The target is a bacterial transcriptional regulator of the GntR family, and the design set against it is a helical minibinder of 64 residues.

Target sequence: MESSKRPVLYKKASKDLLTKIQSGVWAVGDNLPSEAQLCEMLQVSRQTIRHALQHLQEAGYIHRQQGAATRVISTSSPRKFSQSFNSLGEILNYPRNTYRKNHIEEYVECDVQLQKLLDAPIGSAWYHIGAVRLEEESNLRLAWTDIYILQQFAKLTQNKNHGQHMVYAQIEEEYGVSMAKADVEIYASTFSKLHADLLGVEVGSPCLVVVRKYYDKDGQPFEVTLTQHPEHRYTFKMSLRSSNTENN

Starting binder: MSEIEKFKIEYRKIRKILGKGKGADEARKAMAKLQKMIDSIEDETVFVQAGKMYERLERALAAL

This is the structural model for those sequences.
Amino acid sequence: MESSKRPVLYKKASKDLLTKIQSGVWAVGDNLPSEAQLCEMLQVSRQTIRHALQHLQEAGYIHRQQGAATRVISTSSPRKFSQSFNSLGEILNYPRNTYRKNHIEEYVECDVQLQKLLDAPIGSAWYHIGAVRLEEESNLRLAWTDIYILQQFAKLTQNKNHGQHMVYAQIEEEYGVSMAKADVEIYASTFSKLHADLLGVEVGSPCLVVVRKYYDKDGQPFEVTLTQHPEHRYTFKMSLRSSNTENN
Amino acid sequence: MSEIEKFKIEYRKIRKILGKGKGADEARKAMAKLQKMIDSIEDETVFVQAGKMYERLERALAAL
């Protein structure tokens, strides 16, 4: 798995620029200073500025074009990504134009701190995948996700294109598990420093948490996901319709 | 010594402090050092791994 590089200087530069954008120094529609001017302002190399600007574009704050000034497109995370929950597939599947980049893959046992999340006996054996979810076209960072699967399913992470497919579907296809139920919990929280830094948002900013728990026919959980979404990068949307042709 | 090896050494020291059930102030001071180490990590996968280990310590400290 290819690791990402994050030079310390570009991350500091990205934060400094973002602060100026969010404080209104540069408004939506404004051009940023040139790369040369930004290098002078922040006392960093051009390569550092280019990395910082790429990070801000991936987070949805600016638009870069060849031969033109970089323009502010939002002072907050502007990309809105809706997931409609009108069918079972829509409830369980993440949008098709996204993928996961895994950063954590480890064997874990269910302990007191995991027991509530996993709905499983203390000491039960699991495999933990921690990943960033990205939009395919832009590489915009959409969310952080923690995925727990039963230990016997861990080999699926070695599949070609594993990050392109939903994990529960891979378990069903490869191990013959039949999902009987999925519980979905949604609540508000705030971003820790780790995930805020990773996703390019402020520490403590609003976080939409979606927990999905997948159970087999025997009522045993086989996958649990906990996904943290920055405000404005994900909309949980549902249309419910009354039926006039049946006993409602 | 690699960045992650240095981090793990400090991580284990804090686990020892927390395992004794006292020294919460000592643990908090040591965790500030860990956070500075995390902030300097360049490799994103290592950054995430170290950050997750740090969060486990935060939870353990809060349980005291």

The site on the target combines a strand surface around H103, I104, E106 and W144 with a helix carrying K193, L194, D197 and L198, plus the N-terminal segment around R6. The binder meets it with its third helix, the end of its second, and the loop between them. All structures and binding effects here are inferred by computation, and none is observed in an experiment. Each mutant is made from the best design so far, the parent sequence, and compared with it. Mutations are always in the binder.

Q: How should the T45→D mutant rank against the parent sequence in predicted binding?

A: Far below it. T45, early in the third helix, both hydrogen-bonds to target H103 and rests against it. With aspartate there, the model cannot place the binder with confidence. Threonine offers a hydroxyl and a methyl group in a small space, and a charged carboxylate is probably a poor substitute for that pairing.

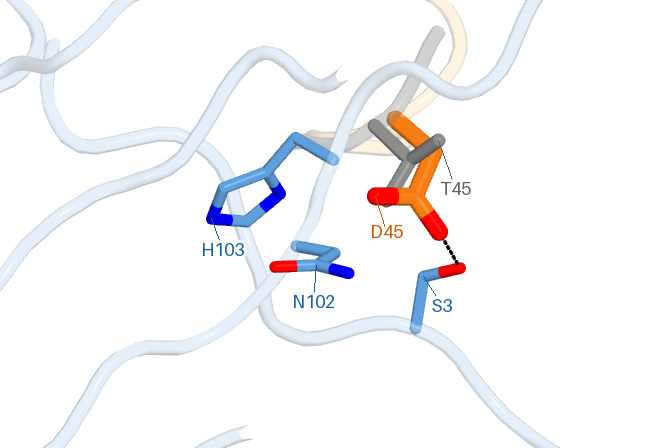
T45→D near target S3, N102 and H103, with the old side chain in gray, the new one in orange and target residues in blue. Only one of the repeated predictions is pictured each time, with dashes for its possible hydrogen bonds; some don't hold up in repeat predictions, and the text doesn't count them.

Q: What is the computed effect of E42→Q on binding?

A: Favourable: predicted binding improves. This loop residue keeps its backbone hydrogen bond to target R6, and the neutral glutamine also lies against target L9. Elsewhere, binder K52 loses touch with target W144, and binder R56 loses its salt bridge to target E106. With changes in both directions, the contacts offer no clear explanation. E42→Q is carried forward.

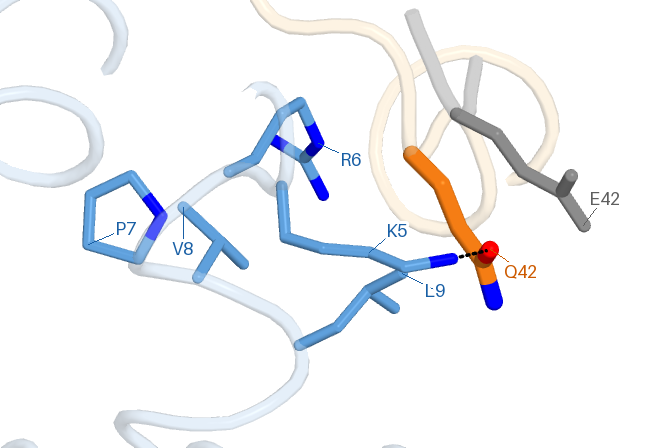
E42→Q beside the target stretch from K5 to L9.

Q: Would the K52→H mutant be expected to outcompete the parent sequence?

A: Yes, plausibly it would. K52, midway along the third helix, lies against target I104 and L194. Histidine keeps the I104 contact, gives up L194 and adds a hydrogen bond to target E106. Binder R56 recovers its salt bridge to E106, and binder Q49 its hydrogen bond to the backbone of target H103. A compact ring that can both pack and donate a hydrogen bond seems to suit this partly polar surface. H52 joins the parent sequence.

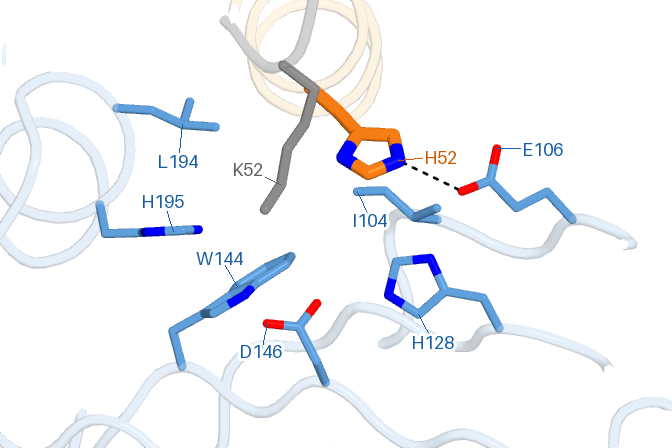
K52→H among target residues including I104, E106, W144 and L194.

Q: How do Q49→I and R56→S together affect the predicted favourability of binding?

A: It goes down sharply, and no reliable binding arrangement emerges. Both positions are on the third helix, where Q49 bonds to the backbone of target H103 and R56 pairs with target E106. Isoleucine has no side-chain group for hydrogen bonding, and serine is short and uncharged. Either loss could be responsible.

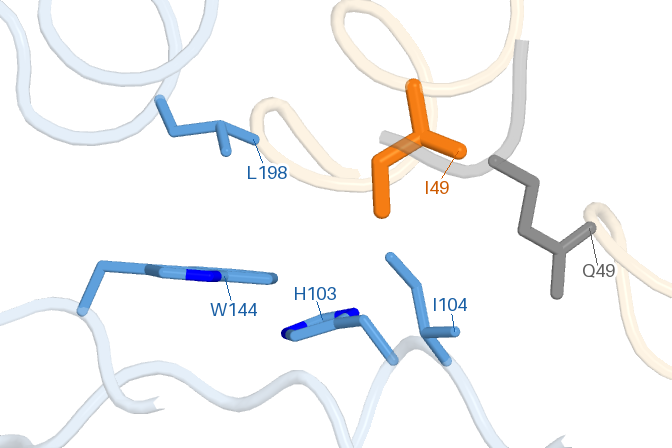
Q49→I with target H103, I104, W144 and L198.

Q: Does Q42→E affect how well the binder is predicted to bind?

A: It doesn't appear to. Restoring glutamate removes the packing against target L9 and leaves no persistent contact at this loop position. That makes L9 an unconvincing explanation for the earlier gain, and suggests that any advantage of glutamine depends on the surrounding sequence. The parent sequence keeps Q42.

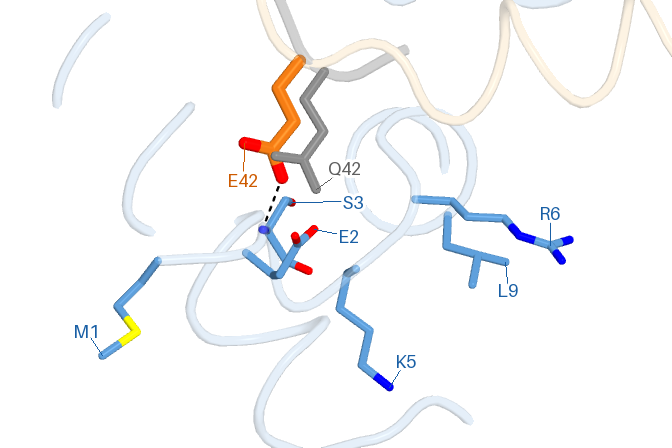
Q42→E near the target's N-terminal residues, including K5, R6 and L9.

Q: Is E55→M predicted to strengthen or weaken binding?

A: To weaken it greatly. E55, on the third helix, hydrogen-bonds to target S192 while leaning on target L194. Methionine still touches L194 and reaches target H195, but the hydrogen bond is gone. Farther off, binder D39, I41 and F47 all lose their contacts with target R6. The polar tip of glutamate may help hold the helix in register, a job that extra nonpolar contact does not do.

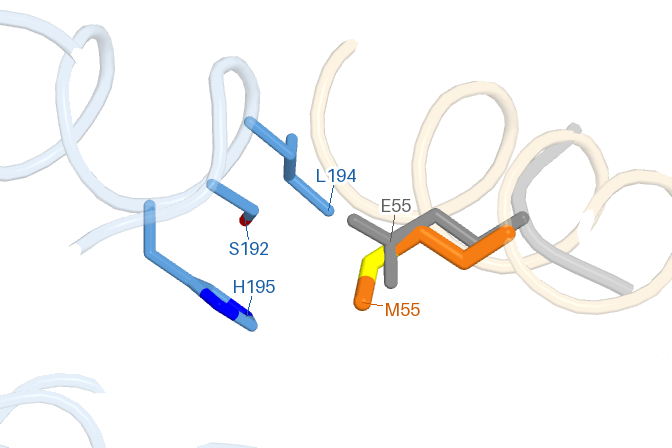
E55→M beside target S192, L194 and H195.

Q: Where should a mutant with I38→K, D39→S, E44→L and G51→H rank in predicted binding?

A: Far below the parent sequence, with no trustworthy placement on the target. At the end of the second helix, I38 only grazes target R6, while D39 forms a salt bridge with target K193. On the third helix, E44 pairs with target R141 and hydrogen-bonds to target H103, and G51 sits just by target L194. The mutant removes both acids and adds bulk where there was no side chain, so the blame cannot be assigned to one change.

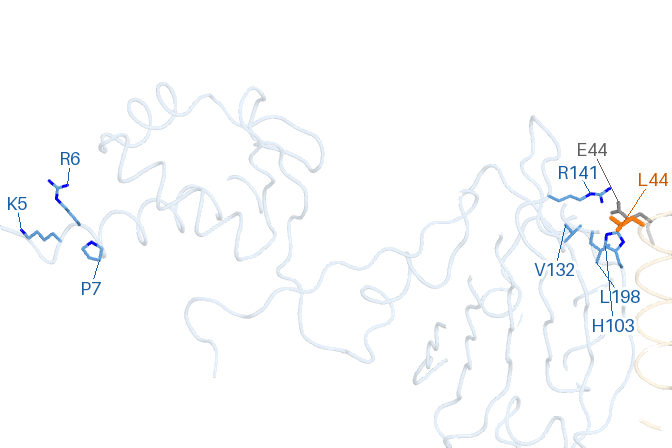
E44→L with target residues including R6, H103, R141 and L198.

Q: What is the modelled effect of combining I38→K, S40→A, F47→Q and V48→E?

A: Strongly unfavourable: predicted binding suffers, and the binder's position becomes uncertain. I38 and S40, in the second helix, merely brush target R6. F47 and V48 form the nonpolar middle of the binding face, with F47 against target R6, L194 and D197, and V48 against target H103, I104, W144 and L198. Burying an amide and a charge there is likely to be costly, although neither is tested alone.

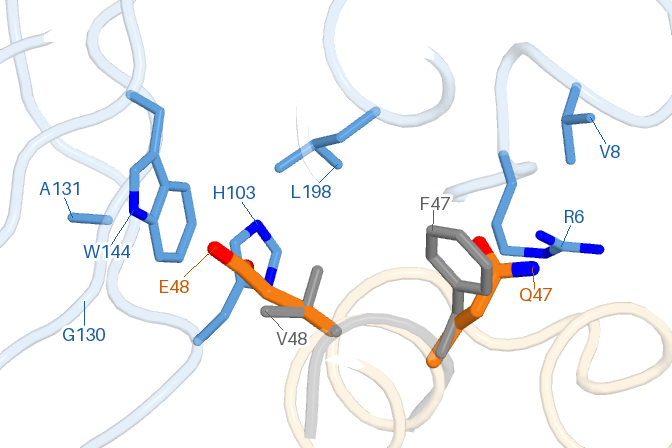
V48→E and F47→Q laid onto the parent sequence's pose, near target R6, H103, W144 and L198.

Q: Would a mutant with T45→F and R56→H be expected to outcompete the parent sequence?

A: No, plausibly it would lose by a wide margin, and the model settles on no dependable complex. Phenylalanine is much larger than T45 and cannot reproduce its hydrogen bond to target H103. Histidine is shorter than R56 and mostly uncharged, making it a doubtful partner for target E106. The result fits the earlier losses involving these positions, without separating their effects.

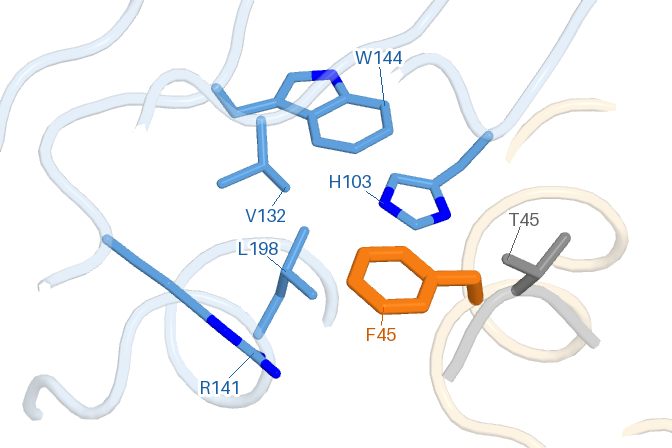
T45→F with target H103, V132, R141, W144 and L198.

Q: How does the predicted favourability of binding respond to I41→T, Q42→D, F47→W and H52→Y?

A: It goes down. In the loop, T41 loses the backbone bond that I41 makes to target R6, and D42 trades packing on target L9 for glancing contacts. The larger rings do find partners: W47 touches target K11, L194, D197 and L198, while Y52 hydrogen-bonds to target W144, D146 and H195 instead of E106. But the binder shifts, and although its E44 gains a bond to target Y10, its Q35 and D39 let go of target K193, and D39 of target R6 too. The new contacts apparently fail to repay those displaced.

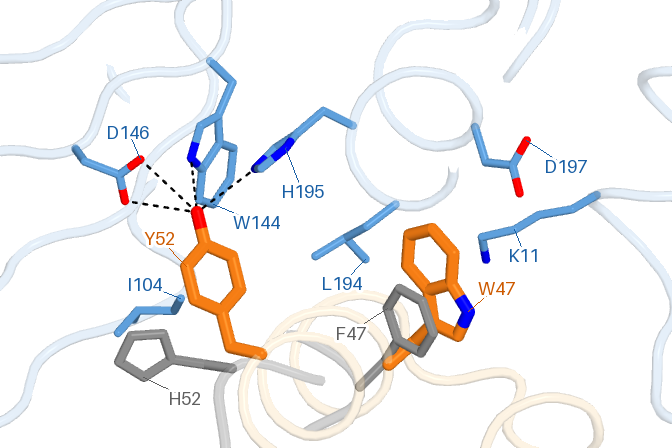
H52→Y and F47→W among target residues including K11, W144, D146, L194 and H195.

Q: Do E44→H and G51→W together affect predicted binding?

A: They seem to: it weakens drastically, leaving no convincing bound arrangement. Histidine cannot supply the negative charge with which E44 meets target R141. Tryptophan puts the largest side chain where G51 lets the third helix pass close to target L194. Lost charge pairing and crowding are both reasonable suspects.

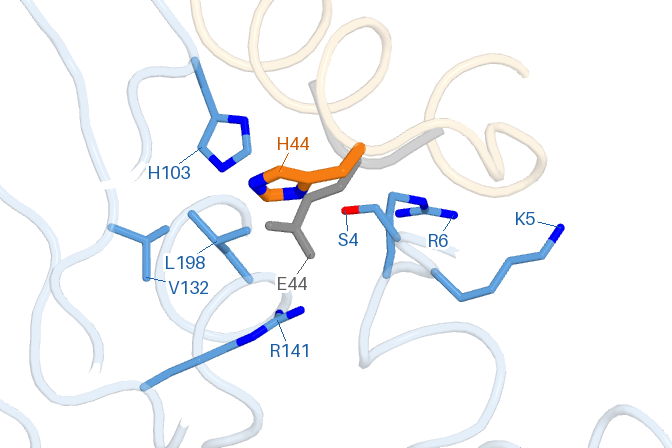
E44→H laid onto the parent sequence's pose, near target S4, R6, H103 and R141.

Q: Are D39→F and E55→S predicted to strengthen or weaken binding?

A: To weaken it greatly. F39 keeps the backbone bond to target R6 and spreads over target K193, L194 and D197, but forfeits the salt bridge to K193, which binder Q35 also stops touching. S55 makes no lasting contact, leaving target S192 and L194 without their glutamate partner. As with E55→M, a lost polar link accompanies the decline, though here either mutation could contribute.

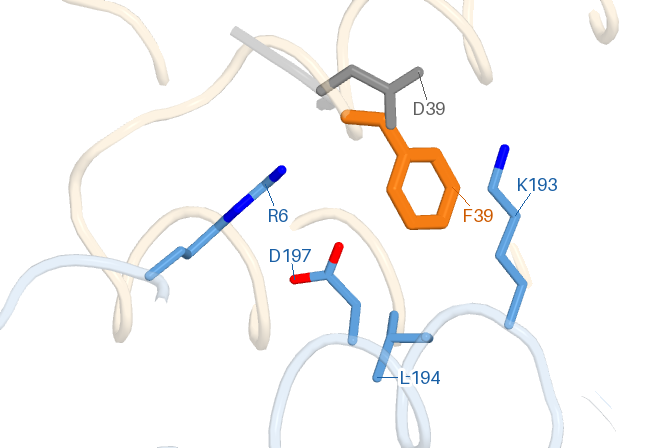
D39→F beside target R6, K193, L194 and D197.

Q: How should E58→Q rank against the parent sequence in predicted binding?

A: About level with it. Position 58 is on the third helix, but neither glutamate nor glutamine engages the target steadily, so the charge seems to matter little. E58 stays.

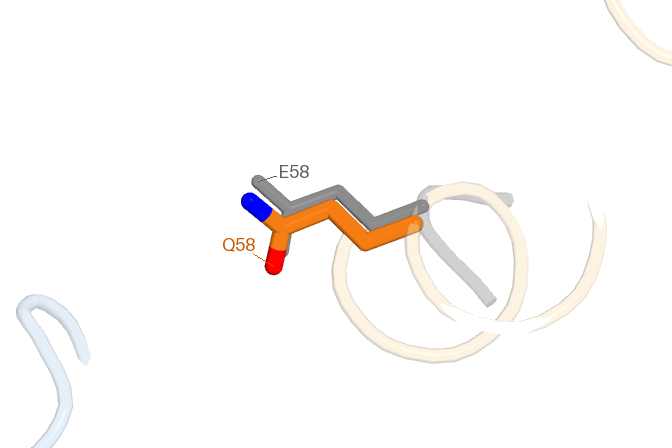
E58→Q, with no target residue near enough to draw.

Q: What is the computed effect of Q42→I, D43→L, E44→S and F47→I together?

A: Strongly unfavourable, with no credible docking of the binder. Two polar loop residues become hydrophobic: Q42, which lies on target L9, and D43, which skims target S4 and R6. Serine removes the salt bridge from E44 to target R141, and isoleucine replaces the F47 ring that covers target L194. Those helix positions have more contact to lose, but their individual roles are not isolated.

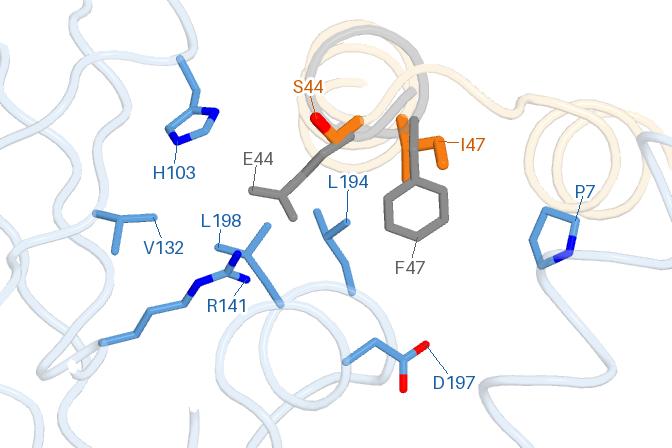
E44→S and F47→I with target residues including H103, R141, L194 and L198.

Q: Would Q42→K be expected to outcompete the parent sequence?

A: Plausibly not; they look evenly matched. Lysine gives up the contact with target L9 and finds no regular partner. In this background, an acid, an amide and a base all fare alike, suggesting a tolerant loop position. Q42 remains.

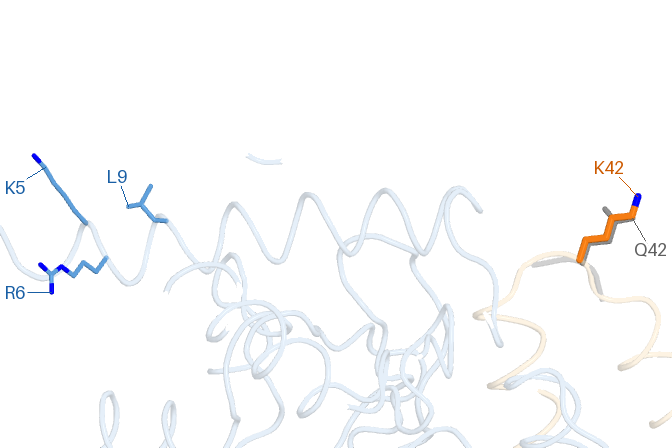
Q42→K near target K5, R6 and L9.

Q: How is the predicted favourability of binding affected by Q42→E, F47→Y, V48→A and Y54→N?

A: It goes up. Y47 keeps the ring's contacts with target R6, L194 and D197, extends to target L198, and hydrogen-bonds to D197. The smaller A48 holds on to target H103 and L198 but leaves I104 and W144. E42 only skims the target's N-terminal segment, position 54 has no steady contact before or after, and binder Q35 slips off target K193.

Tyrosine is an appealing explanation, since its hydroxyl can satisfy an acid at the edge of a nonpolar patch. Still, only Q42→E has been tried alone, with no clear effect, so the credit cannot be divided. All four mutations are carried forward.

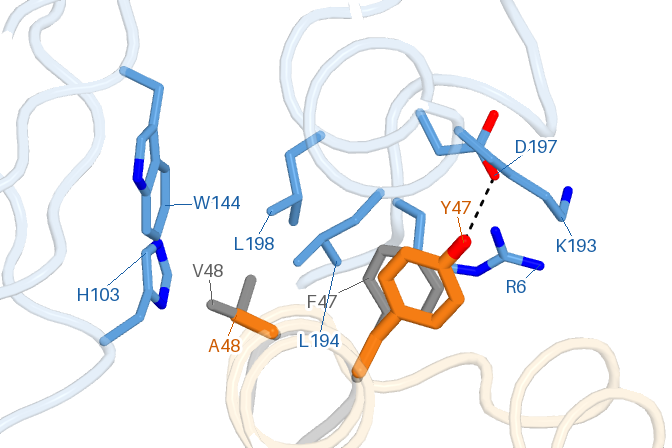
F47→Y and V48→A among target residues including R6, H103, L194, D197 and L198.

Q: Does E44→K affect predicted binding?

A: It seems to: binding weakens in the model. E44 hydrogen-bonds to target S4 and H103 and forms a salt bridge with target R141. Lysine loses these and brings a positive charge close to R141. Binder D39 also loses its salt bridge to target K193, and binder A48 its contact with target H103. This single mutation supports a preference for an acid at 44, in line with every combination that replaced it.

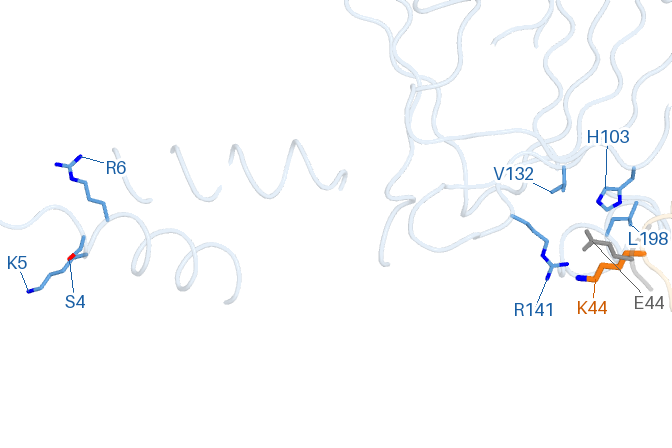
E44→K with target residues including S4, H103 and R141.

Q: Are F7→V and K20→R predicted to strengthen or weaken binding?

A: To strengthen it. Both lie in the first helix, and neither position makes steady contact with the target before or after. An indirect effect on the binder's fold is possible, but the contacts do not explain the gain. Both mutations are kept.

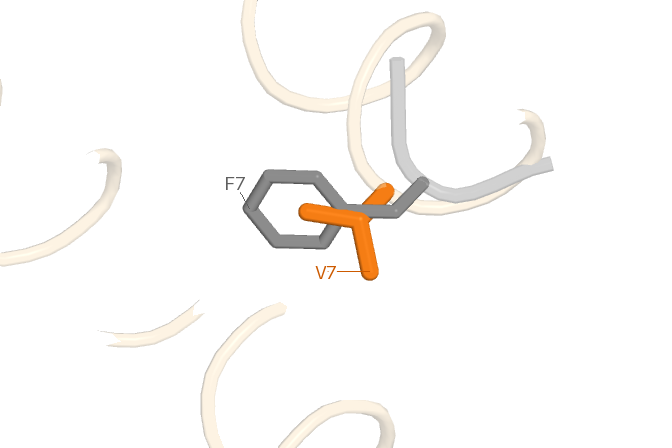
F7→V, with no target residue near enough to draw.

That mutant is the best design overall, predicted to bind far better than the start and with a confidently modelled interface. It carries F7→V, K20→R, F47→Y, V48→A, K52→H and Y54→N, with position 42 back at its original glutamate.

Final binder: MSEIEKVKIEYRKIRKILGRGKGADEARKAMAKLQKMIDSIEDETVYAQAGHMNERLERALAAL

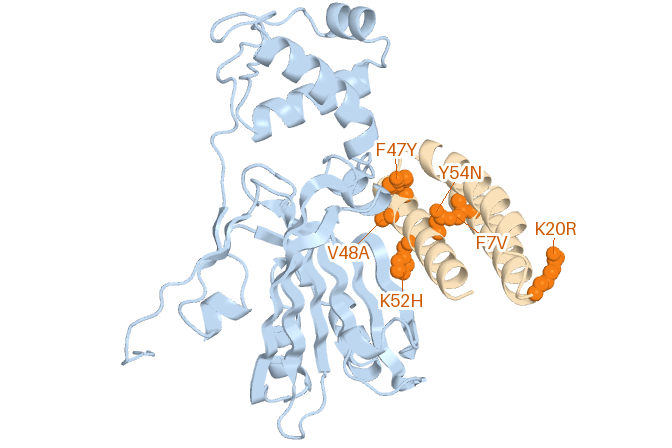
The final complex, with the target in pale blue, the binder in pale orange and the side chains that differ from the start as orange spheres.

For this target, the predictions favour a third helix with a closely fitting nonpolar centre and specific polar partners around it. The centre has an aromatic ring at binder position 47, with tyrosine able to cover target L194 and L198 while bonding to D197, and a small nonpolar residue at 48. Around it, single mutations support glutamate at 44 for target R141, threonine at 45 for target H103, histidine at 52 for target I104 and E106, and glutamate at 55 for target S192. Binder D39, Q49 and R56, facing target K193, the H103 backbone and E106 respectively, also look worth keeping, though they were changed only in combination.

Binder positions 42 and 58 appear more forgiving. The predictions argue against a positive charge at 44 and against trading polar links for extra hydrophobic contact. More tentatively, they discourage strongly polar replacements at 47 and 48, bulk at 51, and changes that pull the binder's loop backbone away from target R6.